Mutating a nanobody against a DUF2147 domain-containing protein

The target is a DUF2147 domain-containing protein from Sphingomonadales.

Target sequence: MKIRLFAIAASALVLSAAAPAQPAAGLQGEWRNTKNTVHMKLAPCGKSLCGTVTWAAEQQRADARKGSGRDLIGSVLLRDLQKGSDGTWRGKVFVPDINTSASGTVTQLSGDLIRVSGCTLLGIVCKTQHWHRIK

Starting nanobody, numbered sequentially rather than by an antibody scheme: QVQLQESGGGLVQAGGSLRLSCVASGRVSSIYSSVWFRQAPGKERKFVAAISPTKTLYAESVKGRFTISRDNAKNTVHLQMNSLKPEDTAVYYCHSRLVGDTDYYWGKGTQVTVSS

A model of the two together, with the target as the first chain:
Amino acid sequence: MKIRLFAIAASALVLSAAAPAQPAAGLQGEWRNTKNTVHMKLAPCGKSLCGTVTWAAEQQRADARKGSGRDLIGSVLLRDLQKGSDGTWRGKVFVPDINTSASGTVTQLSGDLIRVSGCTLLGIVCKTQHWHRIK
Amino acid sequence: QVQLQESGGGLVQAGGSLRLSCVASGRVSSIYSSVWFRQAPGKERKFVAAISPTKTLYAESVKGRFTISRDNAKNTVHLQMNSLKPEDTAVYYCHSRLVGDTDYYWGKGTQVTVSS
């Protein structure tokens, strides 16, 4: 007489209740700077998150071309963004009009508001910008 | 709104000196931090020197020859350029942030030409 043990717990017990919420989808989408002169899409790029310019006003495109020789549209402004244990995303920020990259942070302040900060030149040049969700 | 005006450029022989100035106008607040960049025709902008309330920084190619300074009373940043070389030939741009502001502004540039 073969007794078959029915594993009623065939569903994987995912202990997600103790795991911190880390919604990469919370940052994904399209964002505008406060002045609405640049639009940027945050999306996965390999194992990290990247921000790529989808639209920009003529002055900002001209400044980027003068600084780096490249169009602002299609430029990757944020790359290698990875979420830290404190909830802050850290990666690289590219500043096209001065043709310089720096370490930077992205902090999500709400579903529709992020703060992007970075310093270069040994902390002499620091910028903090707020970006607002479009999509 | 805020306007930056560079001055002090010109033609100078190698080994000579020039003093550039960057003056902010359109607001009462002082310059907080400033960066000098330079750009030769067909080349990218290159960092030259930077100043904040607590730090200065120089590109390796100008250390010991150039000195950046700030005069808050005149709302002016200076770049003293000594022992000039032909490779210093470029348009020099001031890029500054004022106290209480989050944006950096560009000046229109001043031409420096160093003849051999």
């Amino acid at each position: 007489m073969k007794i078959r043990l029915f594993a009623i717990a065939a569903s994987a017990l995912v202990l997600s209740a103790a795991a911190p919420a880390q919604p990469a989808a919370g940052l994904q989408g399209e964002w505008r700077n406060t002045k609405n002169t640049v639009h940027m899409k945050l999306a996965p790029c390999g194992k990290s998150l990247c921000g790529t310019v989808t639209w920009a006003a003529e002055q900002q495109r001209a400044d980027a071309r003068k600084g780096s020789g490249r169009d602002l549209i299609g430029s990757v402004l944020l790359r290698d963004l990875q979420k830290g244990s404190d909830g802050t995303w850290r990666g690289k920020v590219f500043v096209p009009d001065i043709n310089t990259s720096a370490s930077g942070t992205v902090t999500q302040l709400s579903g529709d508001l992020i703060r992007v900060s970075g310093c270069t030149l040994l902390g002499i040049v620091c910028k903090t910008q707020h970006w607002h969700r479009i999509k | 709104q805020v306007q930056l005006q560079e001055s002090g450029g010109g033609l100078v022989q190698a080994g000579g000196s020039l003093r550039l100035s960057c003056v902010a106008s359109g607001r009462v607040s002082s310059i907080y931090s400033s960066v000098w960049f330079r750009q030769a025709p067909g080349k990218e902008r290159k960092f030259v020197a930077a100043i904040s309330p607590t730090k200065t920084l120089y590109a390796e190619s100008v250390k010991g020859r150039f000195t950046i300074s700030r005069d808050n009373a005149k709302n002016t940043v200076h770049l003293q350029m000594n022992s000039l070389k032909p490779e210093d030939t470029a348009v020099y741009y001031c890029h500054s942030r004022l106290v209480g502001d989050t944006d950096y502004y560009w000046g229109k540039g001043t031409q420096v030409t160093v003849s051999s």

All structures and binding outcomes described here are computed predictions, not measurements.

Candidate 1. Thr56Ser removes a methyl group from a residue in the binder's CDR2 loop that only grazes target Ile124. Predicted binding is essentially unchanged, so the starting design remains the reference, the best design so far and the basis for the next candidate. Serine makes the same marginal contact, which suggests that the methyl group contributes little.

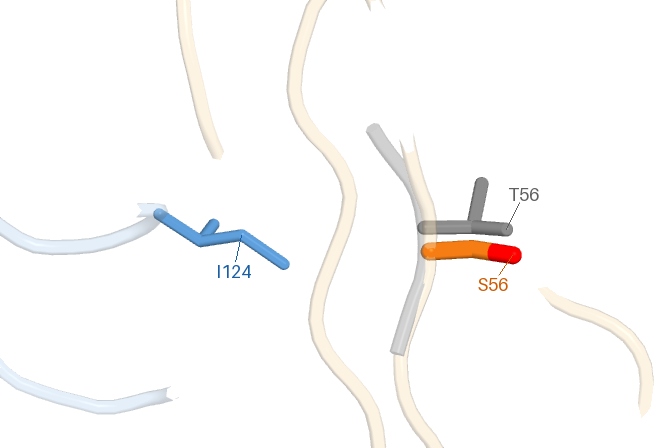
Thr56Ser beside target Ile124, with the old side chain in gray, the new one in orange and the target in blue. In every panel, a dashed line is a polar contact in that particular model; a bond that most other predictions lack is treated as absent in the text.

Candidate 2. Asp103Trp, in CDR3, replaces an aspartate that forms a salt bridge with target Lys35. The candidate is a poorer predicted binder and is dropped. It cannot be placed reliably on the target, so its contacts are unknown. Losing the charge pair is a plausible cause, as is the bulk of the indole ring.

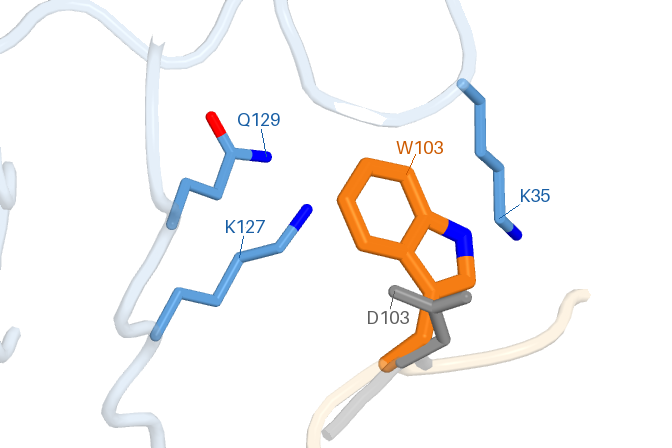
Asp103Trp laid onto the reference pose, with target Lys35, Lys127 and Gln129.

Candidate 3. Ser33Glu changes a CDR1 residue that brushes target Ile124, while Asp103Glu lengthens the acid paired with target Lys35. Together they perform much like the reference in silico, and neither is kept. Glu103 preserves the salt bridge and rests against the lysine, whereas Glu33 only skims target Ile124, Val125 and Cys126. Binder Tyr104 gains a hydrogen bond to the backbone of target Cys126, and binder Tyr93 loses its packing against target Lys66. Position 103 appears to accept either acid, although the two mutations could be offsetting each other.

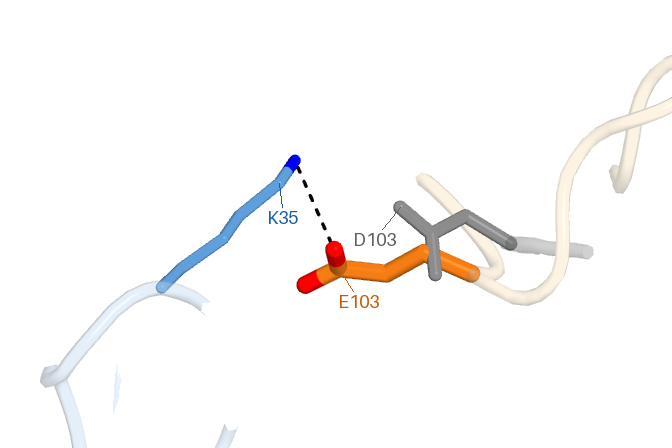
Asp103Glu with target Lys35.

Candidate 4. Pro53Asp puts a charge at a CDR2 position that has no persistent contact with the target. Predicted binding stays level, and the reference stands. The aspartate finds no partner either, which probably explains the indifference. Binder Lys55 loses its hydrogen bond to the backbone of target Leu122 at no evident cost.

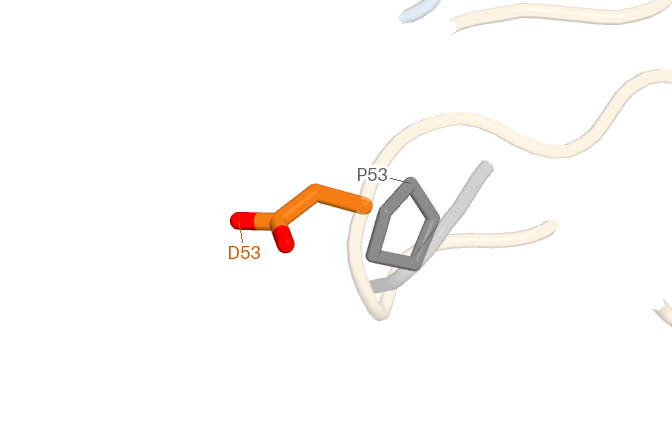
Pro53Asp, with no target residue near enough to be drawn.

Candidate 5. Lys55Tyr and Thr56Phe place aromatic rings side by side in CDR2. In the reference, Lys55 hydrogen-bonds to the backbone of target Leu122 and lies against target Ile124, which Thr56 touches lightly. The double mutant underperforms in silico and is discarded. Its modelled placement is too uncertain for contacts to explain the result. The rings may be too bulky here, but the effect cannot be assigned to either one.

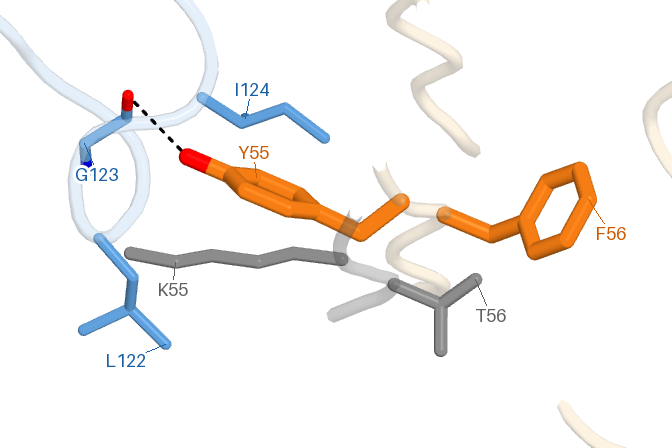
Lys55Tyr and Thr56Phe with target Leu122, Gly123 and Ile124.

Candidate 6. Lys55Ser shortens the same lysine, the one that reaches target Leu122 and Ile124. The mutation is expected neither to help nor to hurt, and it is not carried forward. Serine keeps the contact with Ile124 but not the hydrogen bond. Binder Leu57 shifts from target Leu122 to Ile124, while binder Ala50 loses its packing against that isoleucine. Binder Val35 now meets target Val125, and binder His95 hydrogen-bonds to target Lys127. As in candidate 4, the hydrogen bond from Lys55 looks dispensable.

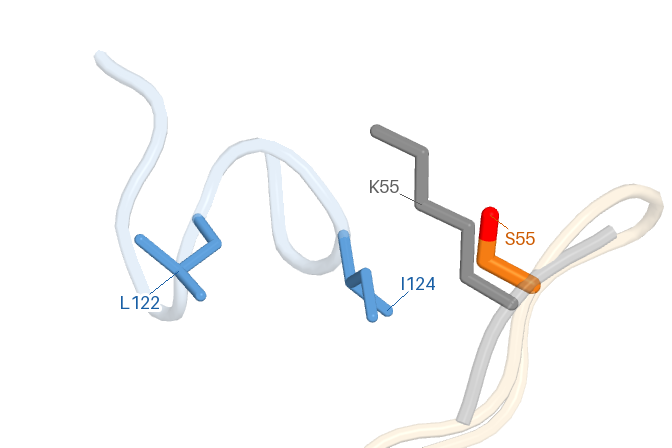
Lys55Ser with target Leu122 and Ile124.

Candidate 7. Thr102Glu introduces a longer, acidic side chain at a CDR3 position with no lasting target contact. This candidate is predicted to bind more tightly and becomes the reference. Glu102 hydrogen-bonds to target Thr34 and to both the side chain and backbone of target His130, and it lies against Gln129 and His130. Nearby, binder Asp101 gains a salt bridge with target Lys35.

Farther away, binder Val35 and Leu57 gain packing against target Val125 and Ile124, respectively, while binder Ala50 loosens from Ile124 and binder Gln39 and Lys55 lose hydrogen bonds to the target backbone. The likely advantage is reach: glutamate carries its hydrogen-bond acceptors to a polar patch that threonine leaves unused.

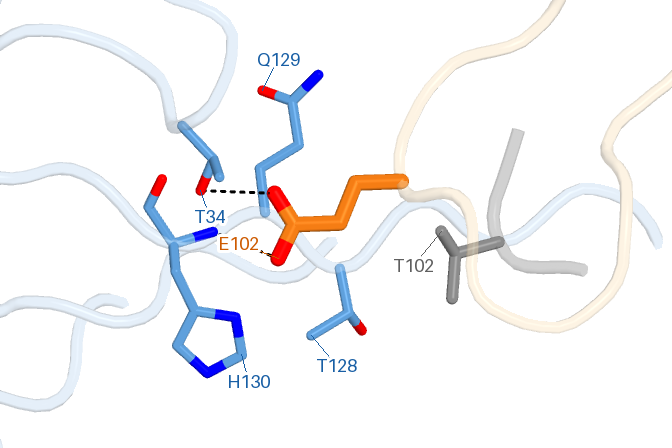
Thr102Glu with target Thr34, Thr128, Gln129 and His130.

Candidate 8. Tyr104Glu replaces a CDR3 ring that rests on target Val125 and Lys127. The mutation is expected to hurt, so tyrosine stays. Glu104 keeps the contact with Lys127 and forms a salt bridge to it, but no longer covers Val125. Binder Arg97 also gains contacts with target Lys127 and the backbone of Cys126. One possible reading is that drawing a carboxylate out of water beside a partly nonpolar surface costs more than the salt bridge returns.

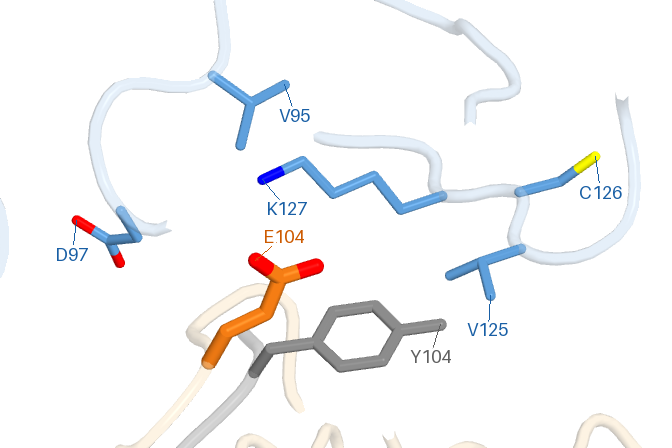
Tyr104Glu with target Val95, Asp97, Val125, Cys126 and Lys127.

Candidate 9. Ala50Pro and Ser52Asn alter two small CDR2 residues. Both make only glancing contact with target Ile124, and Ala50 also skims target Val125. The pair outperforms the reference in silico, and both mutations join Glu102 in the new reference. Pro50 fits against target Leu121 and Ile124, while Asn52 lies against Ile124 and hydrogen-bonds to its backbone. Binder Leu57 gains packing against target Leu122. Modestly larger side chains seem to fill the space around this hydrophobic stretch, although this candidate does not separate their contributions.

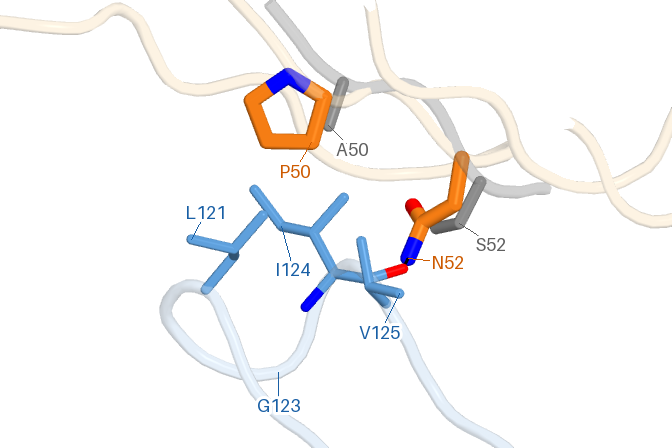
Ala50Pro and Ser52Asn with target Leu121, Gly123, Ile124 and Val125.

Candidate 10. Glu102Asn substitutes a shorter, neutral amide for the glutamate that hydrogen-bonds to target Thr34 and His130 and lies along target Gln129. The candidate is predicted to bind more weakly and is set aside. Asn102 makes none of those contacts and merely brushes target Lys127 and Thr128. Target Lys35 also loses its salt bridge with binder Asp101, its packing with binder Asp103 and its hydrogen bond with binder Tyr105, although binder Gln39 regains a bond to the backbone of target Lys66. Glu102 therefore appears to hold the neighboring part of CDR3 in place, besides making contacts of its own.

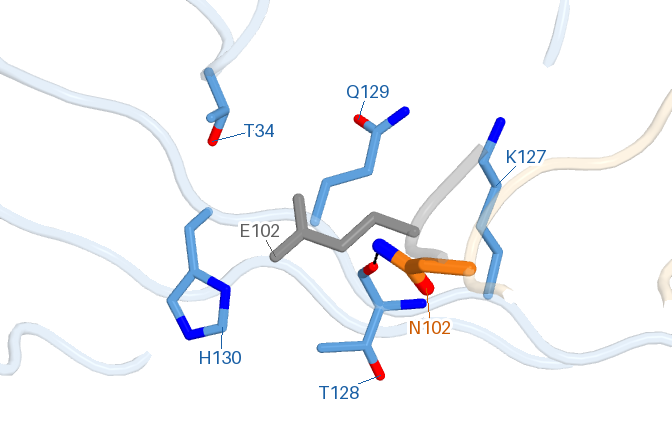
Glu102Asn with target Thr34, Lys127, Thr128, Gln129 and His130.

Candidate 11. Tyr104Ser removes the ring from a residue that now covers target Val125 and Lys127 and hydrogen-bonds to the backbone of target Cys126. Predicted binding is about the same, and the reference keeps its tyrosine. Serine retains only a faint contact with Lys127. Binder His95 gains a hydrogen bond to target Asp97 and packing against target Ile98, while binder Trp106 loses its bond to Asp97. Since the ring can go, perhaps with compensation from His95, the penalty in candidate 8 more likely comes from adding glutamate than from removing tyrosine.

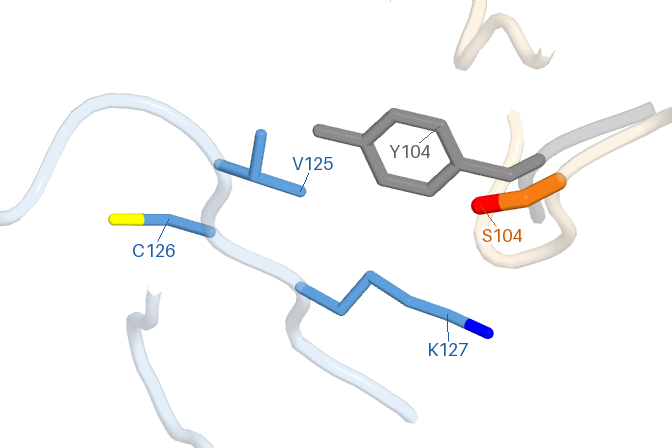
Tyr104Ser with target Val125, Cys126 and Lys127.

Candidate 12. Asn52Gly removes the side chain from the CDR2 residue that lies against target Ile124 and hydrogen-bonds to its backbone. The result is a poorer predicted binder, and asparagine is retained. Glycine hardly reaches Ile124, and binder Glu102 loses its hydrogen bond to target Thr34. The lost contacts could be responsible, but so could the extra flexibility that glycine gives a loop.

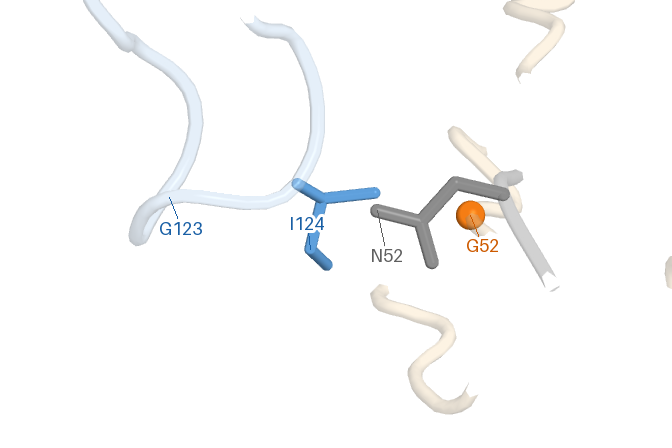
Asn52Gly with target Gly123 and Ile124.

Candidate 13. Asp103Trp is made in the current reference, where the aspartate both rests against target Lys35 and forms a salt bridge with it. The candidate is predicted to bind far more weakly and is rejected. Tryptophan finds no stable contact with the target. Binder Asp101 and Tyr105 also lose their interactions with target Lys35, and binder Glu102 loses its bond to the backbone of target His130. Together with candidates 2 and 3, this suggests that an acid at position 103 anchors CDR3 to the lysine.

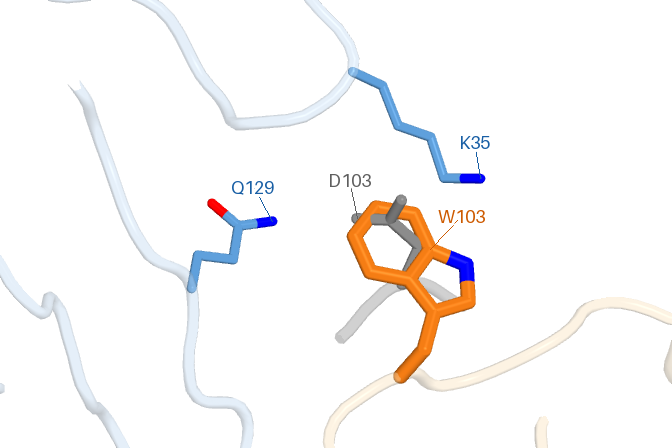
Asp103Trp with target Lys35 and Gln129.

Candidate 14. Asn52Pro puts a rigid ring in place of the asparagine that contacts target Ile124 and bonds to its backbone. The candidate roughly matches the reference in silico and is not adopted. Pro52 has no sustained target contact. Binder Val35 and Pro50 lose packing against target Leu121, as does binder Lys55 against target Ile124, while binder Gln39 regains its bond to the backbone of target Lys66. The contacts do not explain this tolerance. Because proline is accepted and glycine is not, loop shape may matter more here than the hydrogen bond.

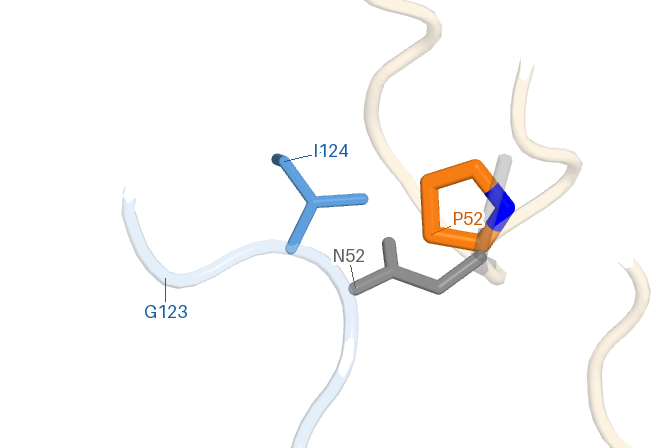
Asn52Pro with target Gly123 and Ile124.

Candidate 15. Asn52Ser restores the starting residue at the position that bonds to target Ile124, and Glu102Asp shortens the acid that engages target Thr34, Gln129 and His130. The combination is expected to hurt greatly, and the reference is unchanged. Ser52 only grazes target Ile124, and Asp102 only grazes target Thr128. Target Lys35 loses its salt bridge with binder Asp101 and its packing with binder Asp103, while the bond from binder Gln39 returns. The resemblance to candidate 10 suggests that charge cannot replace length at position 102, though either mutation may account for part of the drop.

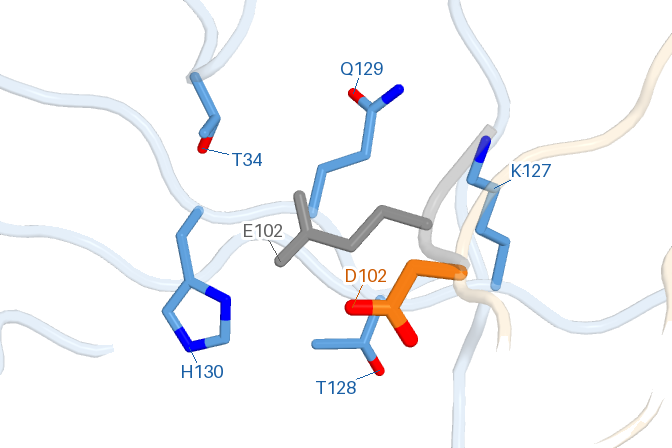
Glu102Asp with target Thr34, Lys127, Thr128, Gln129 and His130.

Candidate 16. Ser33Thr adds a methyl group to the CDR1 serine that lightly touches target Ile124. This candidate is a better predicted binder and becomes the reference. Thr33 sits against target Val125, and binder Tyr104 gains packing against target Cys126, although binder Val35 loses its packing against target Leu121. A small, branched side chain probably suits this nonpolar spot better than serine or the charged glutamate of candidate 3.

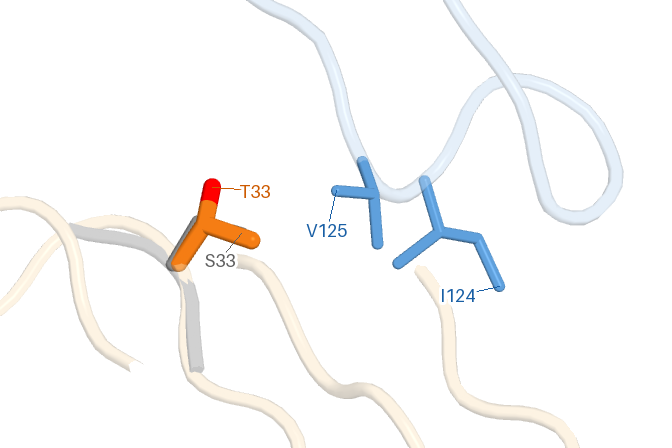
Ser33Thr with target Ile124 and Val125.

Candidate 16 is the best design overall, carrying Ser33Thr, Ala50Pro, Ser52Asn and Thr102Glu. It is a far better predicted binder than the starting nanobody, and its interface is modelled with confidence.

Final sequence: QVQLQESGGGLVQAGGSLRLSCVASGRVSSIYTSVWFRQAPGKERKFVAPINPTKTLYAESVKGRFTISRDNAKNTVHLQMNSLKPEDTAVYYCHSRLVGDEDYYWGKGTQVTVSS

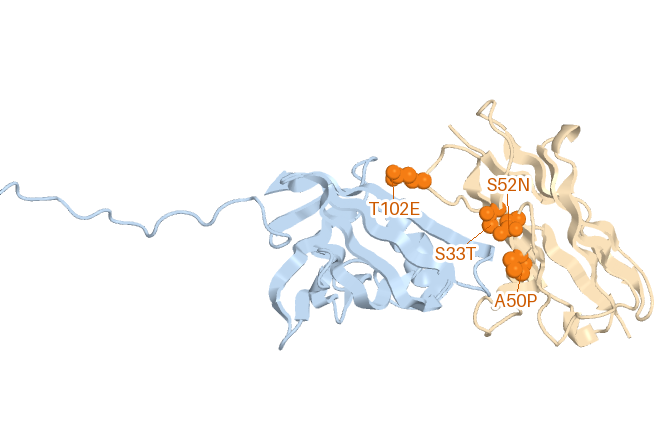
The whole final complex, with the target in pale blue, the binder in pale orange and the side chains that differ from the start as orange spheres.

In the binder's CDR3, the predictions favor acids with the reach to meet specific partners: glutamate at 102 for target Gln129 and His130, and aspartate, or possibly glutamate, at 103 for target Lys35. Against the target's hydrophobic stretch from Leu121 to Val125, they favor compact, close-fitting residues, namely threonine at binder position 33 and proline at 50 paired with asparagine at 52, where proline is also tolerated.

Binder framework residues complete the modelled interface, though none was varied. Phe37 and Trp106 meet target Ile98, Phe47 meets target Leu121, and Arg45 and Tyr93 meet target Lys66. Binder positions 53, 55, 56 and 104 each tolerate a small polar replacement. The predictions disfavor shortening residue 102, tryptophan at 103, glutamate at 104, glycine at 52 and paired aromatic rings at 55 and 56.